The target is a thioredoxin-like fold domain-containing protein from Rhodobacterales.

Target sequence: MRILLKSLTFFTLALFLSSNFLNAADKFNLIYVEQQGCIYCEIWDEELSAIYPKTDEGNFAPLVRVDISEYEEKIEFVNPVVFTPTFILTKNLREIARIEGYIGDDLFWGMLEVVLKRETNFDEDLIKVNE

Starting minibinder sequence: MSEEDRDLYERVLRSFRDLDSPEQWRAAEAQADLIAELAADEGDDELRELIREFFERFPGLDPENAEDRARLREALDEMLASR

Folding the sequences together gives this model.
Amino acid sequence: MRILLKSLTFFTLALFLSSNFLNAADKFNLIYVEQQGCIYCEIWDEELSAIYPKTDEGNFAPLVRVDISEYEEKIEFVNPVVFTPTFILTKNLREIARIEGYIGDDLFWGMLEVVLKRETNFDEDLIKVNE
Amino acid sequence: MSEEDRDLYERVLRSFRDLDSPEQWRAAEAQADLIAELAADEGDDELRELIREFFERFPGLDPENAEDRARLREALDEMLASR
Repeated sequence: MRILLKSLTFFTLALFLSSNFLNAADKFNLIYVEQQGCIYCEIWDEELSAIYPKTDEGNFAPLVRVDISEYEEKIEFVNPVVFTPTFILTKNLREIARIEGYIGDDLFWGMLEVVLKRETNFDEDLIKVNE
Repeated sequence: MSEEDRDLYERVLRSFRDLDSPEQWRAAEAQADLIAELAADEGDDELRELIREFFERFPGLDPENAEDRARLREALDEMLASR
């Protein structure tokens, strides 16, 4: 009888600890798929690469650079990446949206805001951070 | 559909006036398709139909062909002016 009581206590403690880990926040990233010699990748880098990590969008979804020839199998893409640059919004390493190409900074921010609003709680997390 | 989403769509359409490369052309088309999906999800059939009409009016345009670019610019100016 004492051995069974110790086993129940240990099992209850393990369940308690694992439930605490289940409340961890989702992790978002913006996967920037690039390649050498990509003209519009170079333009994005010149215009936005130093700015992006300083924005609310960049803090919410940190940039991860990936070469189109070497991209990681750990990231679940919905479709193959067929040109560069391509920006893939991931939630816990799974693709949830993508922005294909770069045709100017105004469109980049507009498209990113649309996918963040639709696919994430970005606007809700922004409110919490500013409180 | 929000006024911001319609403004984004018009900016995507305007970008087609200045496209010089197949890569830029594919980028603009993919971004227009994303906006069309969002409009359909929110039941904005009017925006979805405008995007469909644009691509149906100009099938097989060659962005490296100067005559095709001029026709596209003229049509876009007419479409955007009517709004």

None of these binders has been made or tested, so every structure and outcome is computed rather than measured.

Problem: Does the binder edit Arg26Lys+Ala30Pro leave predicted binding unchanged?

Solution: No, predicted binding falls sharply. Both original residues only graze the target, at its Phe83 and Glu100, yet the variant cannot be placed reliably. Proline lacks the backbone NH that a helix needs, so it may distort the binder's second helix. The starting design remains the incumbent.

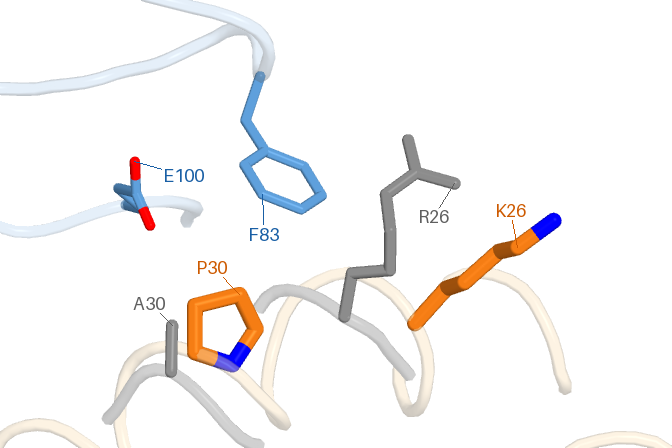
Arg26Lys+Ala30Pro near target Phe83 and Glu100, with old side chains gray, new ones orange and target residues blue. Here and below, any dashes link polar atoms that lie close in one sampled model; the discussion ignores those that don't recur across predictions.

Problem: What is your best estimate of how Arg26Ser+Ala28Gln affects binding?

Solution: It roughly preserves binding, by this prediction. Binder Ser26 gives up a faint touch on target Phe83, while binder Gln28 settles against that ring. The binder shifts, trading contacts elsewhere for no clear advantage, and the incumbent stays.

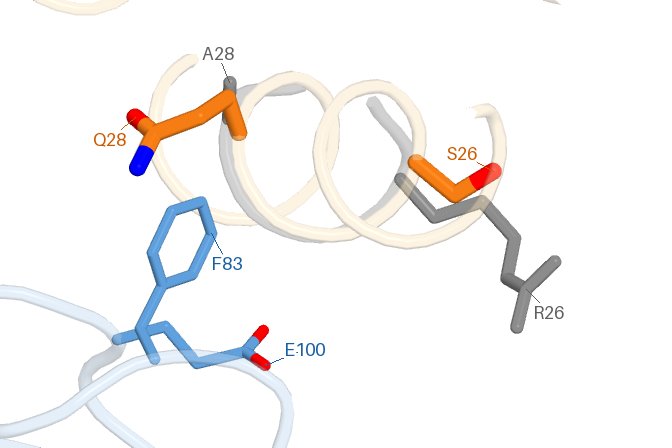
Arg26Ser+Ala28Gln with target Phe83 and Glu100, the old binder overlaid on the new pose.

Problem: Is Gln31Asn+Leu38Tyr predicted to be a weaker or stronger partner?

Solution: Much stronger, as modelled. The shorter binder Asn31 keeps the hydrogen bond to the target's Glu100 backbone and the contact with its Met111, but releases its Ile99 and Ile103. Binder Tyr38 lies against target Gly110 and Val114, whereas leucine met target Arg118. A broad ring plausibly suits the flat patch that glycine leaves on a helix, although neither edit is tested alone. This variant becomes the incumbent.

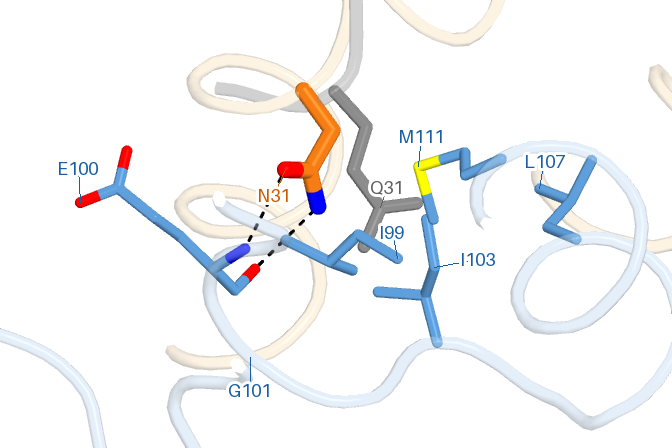
Gln31Asn among target residues including Ile99, Glu100, Ile103 and Met111.

Problem: Does Leu34Glu+Tyr38Glu leave modelled binding unchanged?

Solution: No, modelled binding drops steeply, and no dependable complex emerges. In the incumbent, binder Leu34 rests on target Met111, Val114 and Val115, with binder Tyr38 alongside. Burying carboxylates against these nonpolar residues would strip away their water with little in return, a likely reason for the loss. Neither edit is kept.

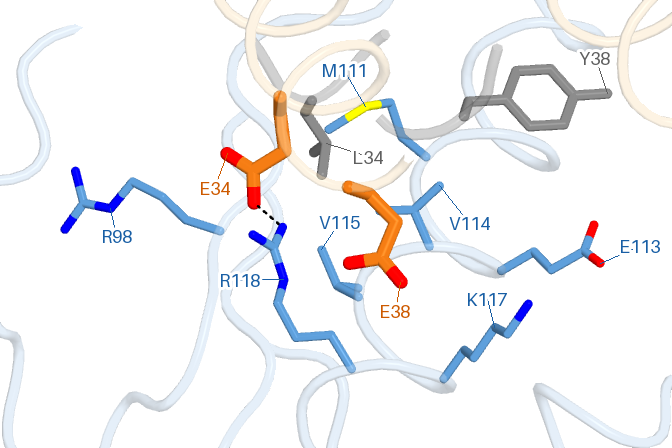
Leu34Glu+Tyr38Glu facing target residues including Met111, Val114, Val115 and Arg118.

Problem: Would you expect Tyr38Glu+Leu72Phe to strengthen, weaken or preserve binding?

Solution: It weakens binding, by this prediction, and is discarded. Binder Glu38 forms a salt bridge with target Arg118 in place of the ring's packing on target Gly110 and Val114. Binder position 72 has no lasting contact either way. The charge pair seems a poor exchange for the ring, though Phe72 could also affect the binder's fold.

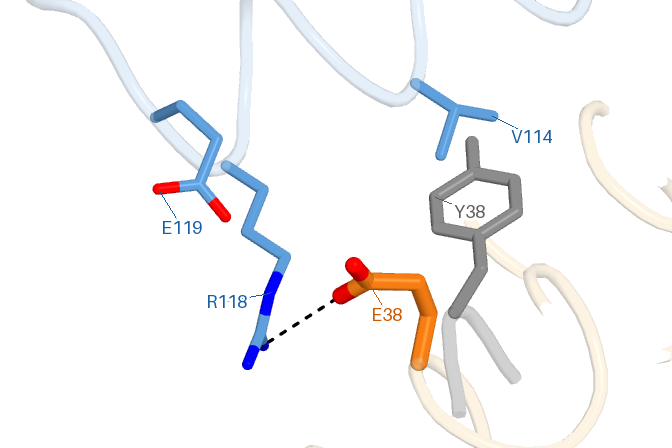
Tyr38Glu with target Val114, Arg118 and Glu119, the old binder overlaid on the new pose.

Problem: Is Arg11His+Asp41Glu a weaker or stronger predicted partner?

Solution: Weaker, it appears from the prediction. Binder His11 still reaches target Asp106, but through packing and a hydrogen bond instead of a salt bridge. Binder Glu41 loses aspartate's bridge to target Arg118 and only brushes target Val114 and Lys117. The lost charge pairing may explain the decline, and the incumbent stays.

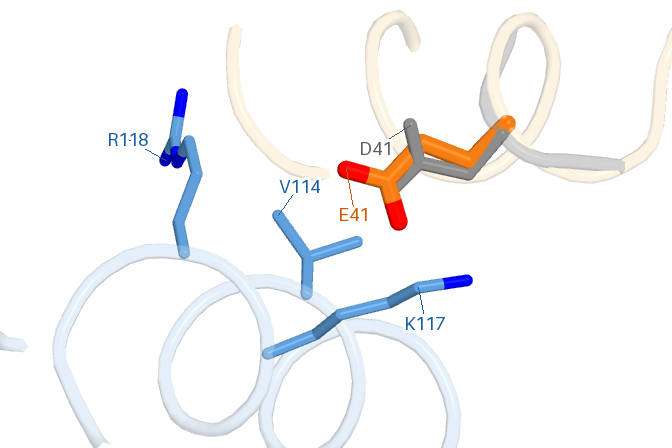
Asp41Glu beside target Val114, Lys117 and Arg118.

Problem: Does Leu34Arg+Tyr38Glu leave computed binding unchanged?

Solution: No, computed binding goes far down, with no trustworthy placement of the binder, so the edits are dropped. Binder Glu38 still allows a complex when Leu34 is present, which points to the arginine as an added burden. The target patch of Met111, Val114 and Val115 apparently accepts neither charge in place of leucine.

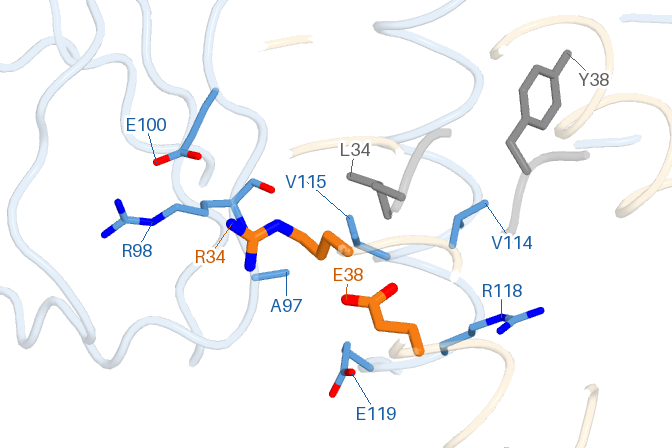
Leu34Arg+Tyr38Glu near target residues including Arg98, Val114, Val115 and Arg118.

Problem: By your estimate, does Leu19Met+Asn31Phe strengthen, weaken or preserve binding?

Solution: It greatly weakens predicted binding and is set aside. Binder Phe31 spreads across target residues including Ile99, Ile103, Leu107 and Met111, but cannot make asparagine's hydrogen bond to the target backbone. Binder Met19 loses leucine's hold on target Ile103. Wider packing at one position seems not to repay these losses.

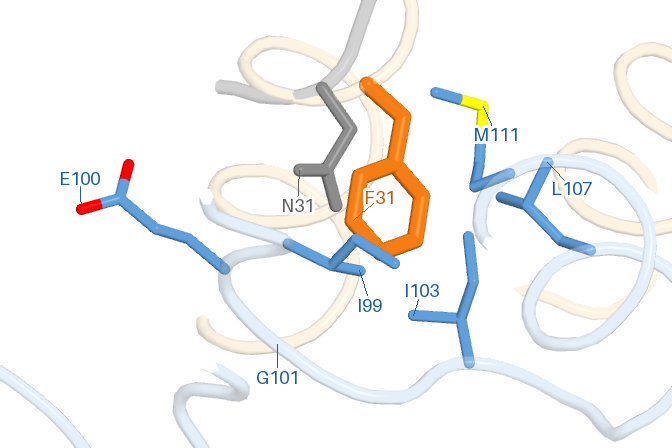
Asn31Phe among target Ile99, Glu100, Gly101, Ile103, Leu107 and Met111.

Problem: Is Asp20Asn+Asp41Met expected to be a weaker or stronger partner?

Solution: Apparently neither, as modelled. Binder Asn20 keeps the hydrogen bond to target Tyr40, suggesting that this link needs no charge. Binder Met41 exchanges the salt bridge with target Arg118 for packing against target Glu113, Val114 and Lys117, perhaps an even trade. The incumbent is retained.

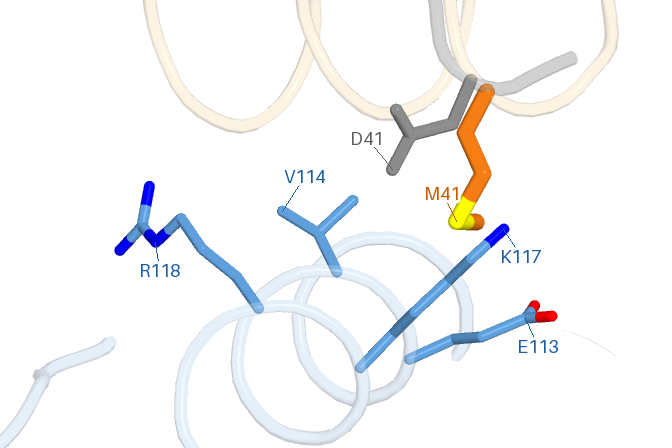
Asp41Met beside target Glu113, Val114, Lys117 and Arg118.

Problem: Does Phe16Tyr+Asn31Tyr leave predicted binding unchanged?

Solution: Yes, the prediction is about the same, and the incumbent stays. Binder Tyr16 rests on target Leu107 as phenylalanine does. Binder Tyr31 covers much the same surface as Phe31, but also hydrogen bonds to the backbone of target Gly101. Position 31 may therefore accept bulk if a backbone bond survives, although the two aromatic variants carry different companion edits.

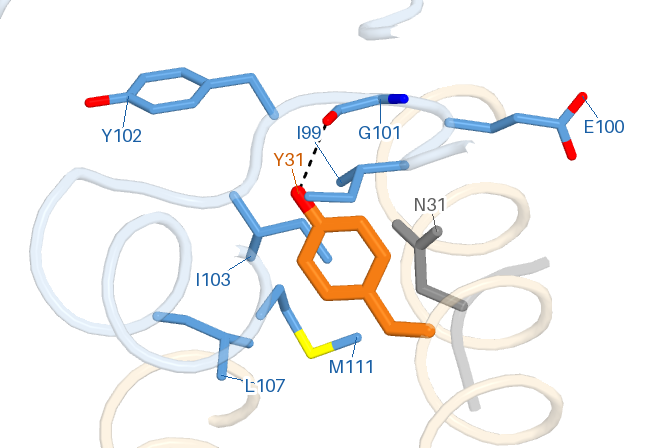
Asn31Tyr among target residues including Ile99, Gly101, Ile103, Leu107 and Met111.

Problem: What is your best estimate of the effect of Arg26Gly+Glu37Asp on binding?

Solution: Binding is roughly preserved, by this prediction. Binder Gly26 hardly reaches target Phe83, and the shorter binder Asp37 loses the salt bridge to target Arg118. The binder shifts, however, pairing its Asp5 with target Lys117 and laying its Leu8 on target Glu113 and Val114, which may compensate. The edits are not carried forward.

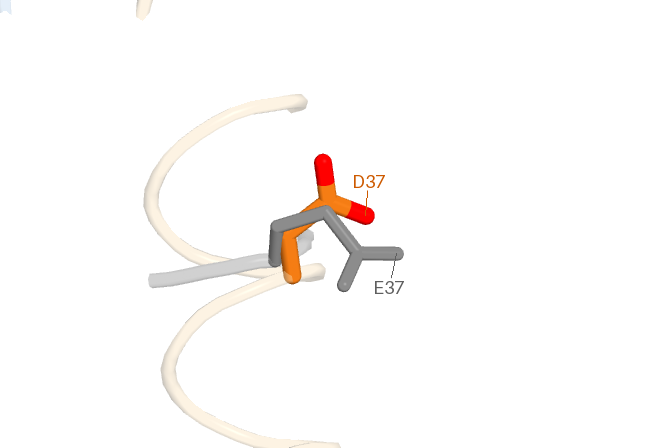
Glu37Asp, with the old binder overlaid on the new pose and no target residue near enough to draw.

Problem: Is Leu19Tyr+Ala30Ser modelled as a weaker or stronger partner?

Solution: Weaker, the prediction suggests. Binder Tyr19 leaves target Ile103 and only skims target Glu100, while binder Ser30 loses alanine's contact with target Phe83. Each edit removes nonpolar packing, so either could be responsible. The incumbent stands.

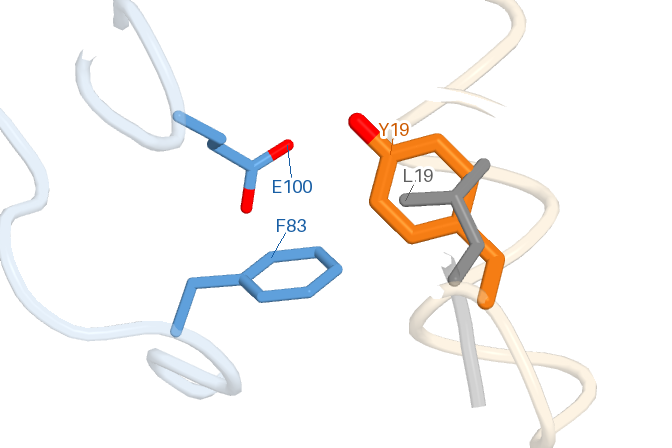
Leu19Tyr with target Phe83 and Glu100, the old binder overlaid on the new pose.

Problem: Does Leu34Lys+Ile35Phe leave expected binding unchanged?

Solution: No, expected binding falls a long way, and the variant is discarded. In a shifted pose, binder Lys34 has no lasting target contact, and binder Phe35 keeps target Met111 but loses target Leu107. This again suggests that charge is unwelcome at position 34, though the bulkier neighbor may contribute.

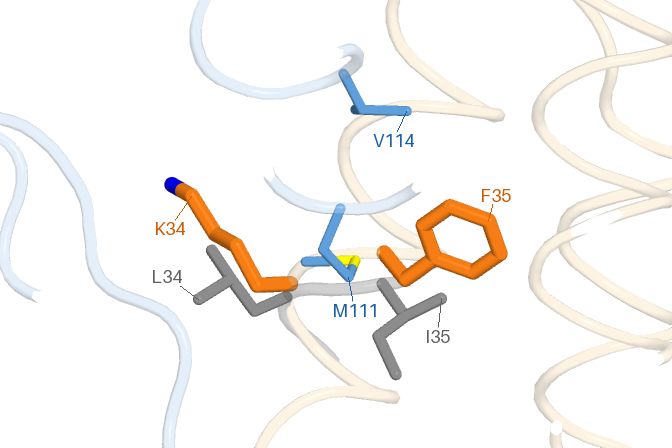
Leu34Lys+Ile35Phe with target Met111 and Val114, the old binder overlaid on the new pose.

Problem: Would you predict that Val12Leu+Ala27Arg strengthens, weakens or preserves binding?

Solution: It weakens binding severely, by this computed estimate. Binder position 12 only grazes target Leu107 either way. Binder Arg27 keeps alanine's contact with target Phe83 and adds target Gly101, but the binder moves, and its Gln24 loses a hydrogen bond to the backbone of target Tyr102. Arginine may be too large for this spot between target loops. The incumbent remains.

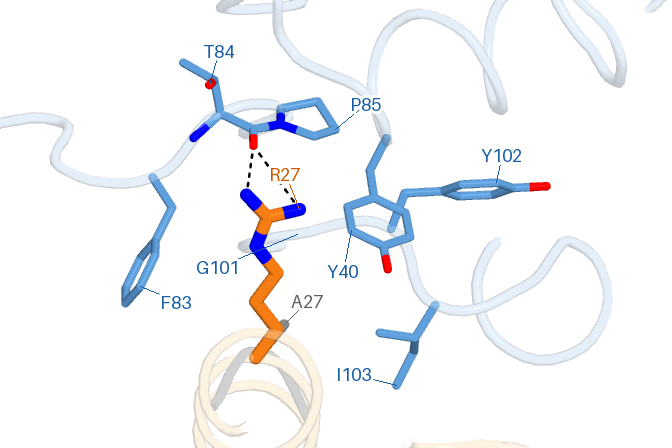
Ala27Arg near target residues including Tyr40, Phe83, Gly101 and Tyr102.

Problem: Is Gln24Thr+Asn31Lys a weaker or stronger predicted partner?

Solution: Far weaker, as modelled, so it is dropped. Binder Gln24 lies on the target's Tyr40 and Ile103 and bonds to its Tyr102 backbone; threonine, in a shifted pose, meets target Val82 and Phe83 instead. Binder Lys31 loses the bond to target Glu100. These backbone bonds probably help align the binder, but their separate worth is unknown.

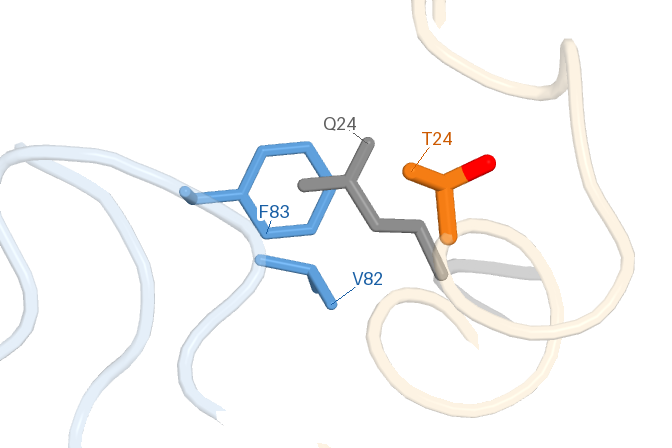
Gln24Thr with target Val82 and Phe83, the old binder overlaid on the new pose.

Problem: Does Arg11Glu+Glu42Asp leave modelled binding unchanged?

Solution: No, modelled binding goes down heavily. Binder Glu11 loses the salt bridge with target Asp106 and would be expected to repel that acid. Binder Asp42 no longer sits near the like charge of target Glu113, but any relief seems outweighed. Neither edit is kept.

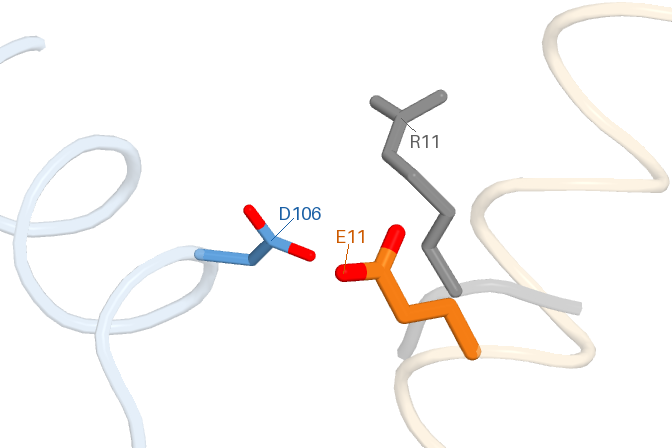
Arg11Glu beside target Asp106.

Problem: Can you estimate whether Arg11Ser+Leu34Val strengthens, weakens or preserves binding?

Solution: It greatly weakens predicted binding, and the incumbent stays. Binder Val34 touches the same target residues as leucine, while binder Ser11 loses the bridge to target Asp106 and the pose shifts. The missing arginine is a natural suspect, but valine is shorter than leucine and less suited to helices, so it may share the blame.

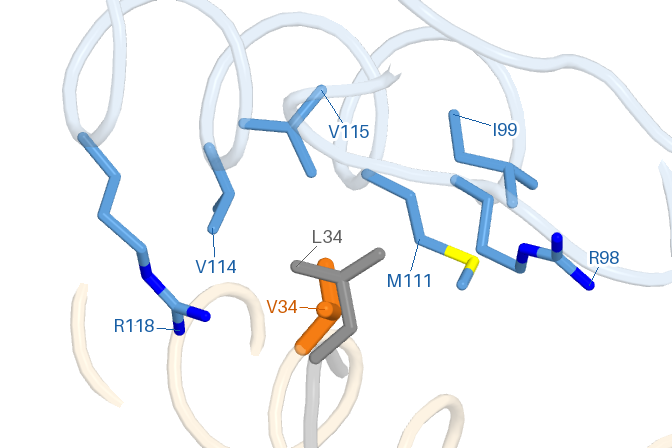
Leu34Val among target residues including Met111, Val114 and Val115.

Problem: Is Phe16Ile+Ile35Glu expected to be a weaker or stronger partner?

Solution: Much weaker, by prediction, with no credible bound arrangement. In the incumbent, binder Phe16 and Ile35 both press on target Leu107, and Ile35 also meets target Met111. Glutamate would put a charge into this greasy cluster, and losing the ring may loosen it further. The variant is set aside.

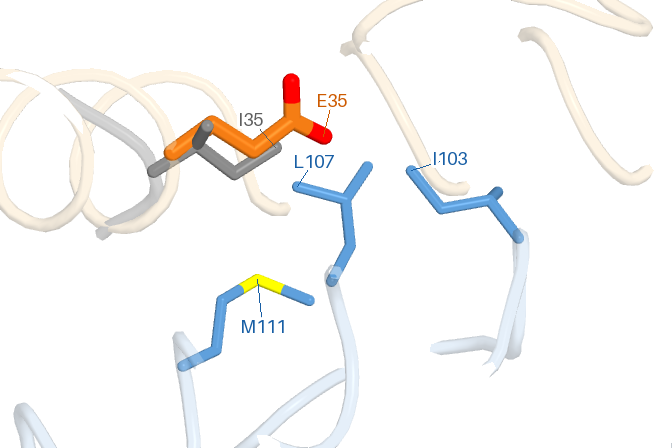
Ile35Glu near target Ile103, Leu107 and Met111.

Problem: Does Ala30Leu+Glu67Ala leave predicted binding unchanged?

Solution: No, predicted binding goes up. Binder Leu30 leans on target Glu100, whereas alanine meets target Phe83, and binder position 67 has no lasting contact before or after. The binder shifts, bringing its Asp5 to target Lys117 and its Leu8 onto target Glu113 and Val114, while its Arg11 trades target Asp106 for Glu113. Leucine may suit the carbon stem of glutamate, but its effect cannot be separated from that of Glu67Ala. This variant becomes the incumbent.

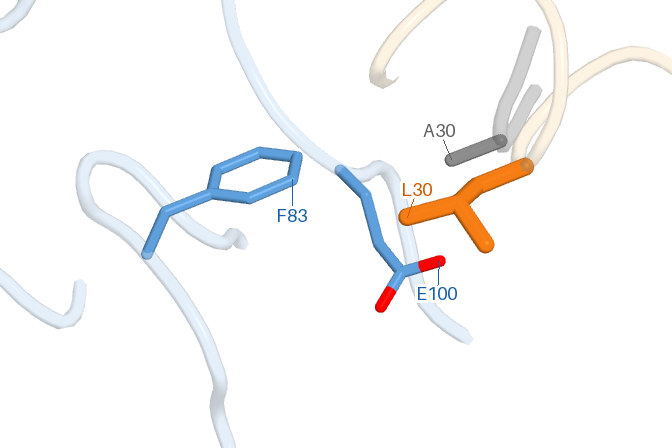
Ala30Leu beside target Phe83 and Glu100.

The best design overall carries Ala30Leu+Gln31Asn+Leu38Tyr+Glu67Ala. It is predicted to bind far better than the start, with a confidently modelled interface.

Final sequence: MSEEDRDLYERVLRSFRDLDSPEQWRAAELNADLIAEYAADEGDDELRELIREFFERFPGLDPENAADRARLREALDEMLASR

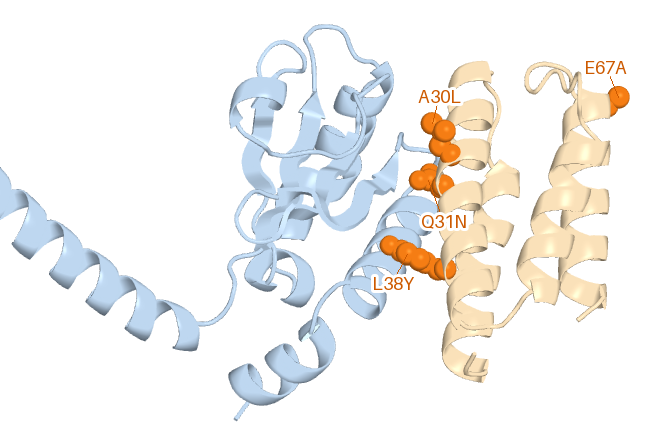
The final complex, with the target pale blue, the binder pale orange and side chains that differ from the start as orange spheres.

The predictions favor a binder that covers the target's nonpolar stretch of Ile103, Leu107, Met111 and Val114 with hydrophobic side chains, here Phe16, Leu19, Ile35 and Tyr38. Leucine is also favored at binder position 34, where every variant with a replacement fares far worse, although its contacts recede in the final pose. Beside the target's loops, the predictions favor hydrogen bonds to exposed backbone from binder Gln24 and Asn31, a small residue at position 27 and leucine at 30.

At the rim, they favor complementary charges: binder Arg11 near target Asp106 or Glu113, and binder acids near target Lys117 and Arg118, though individual acids appear replaceable. They argue against charge at binder positions 34 and 35, glutamate at 38, proline within the contacting helix, and added bulk that costs a hydrogen bond to the target's backbone.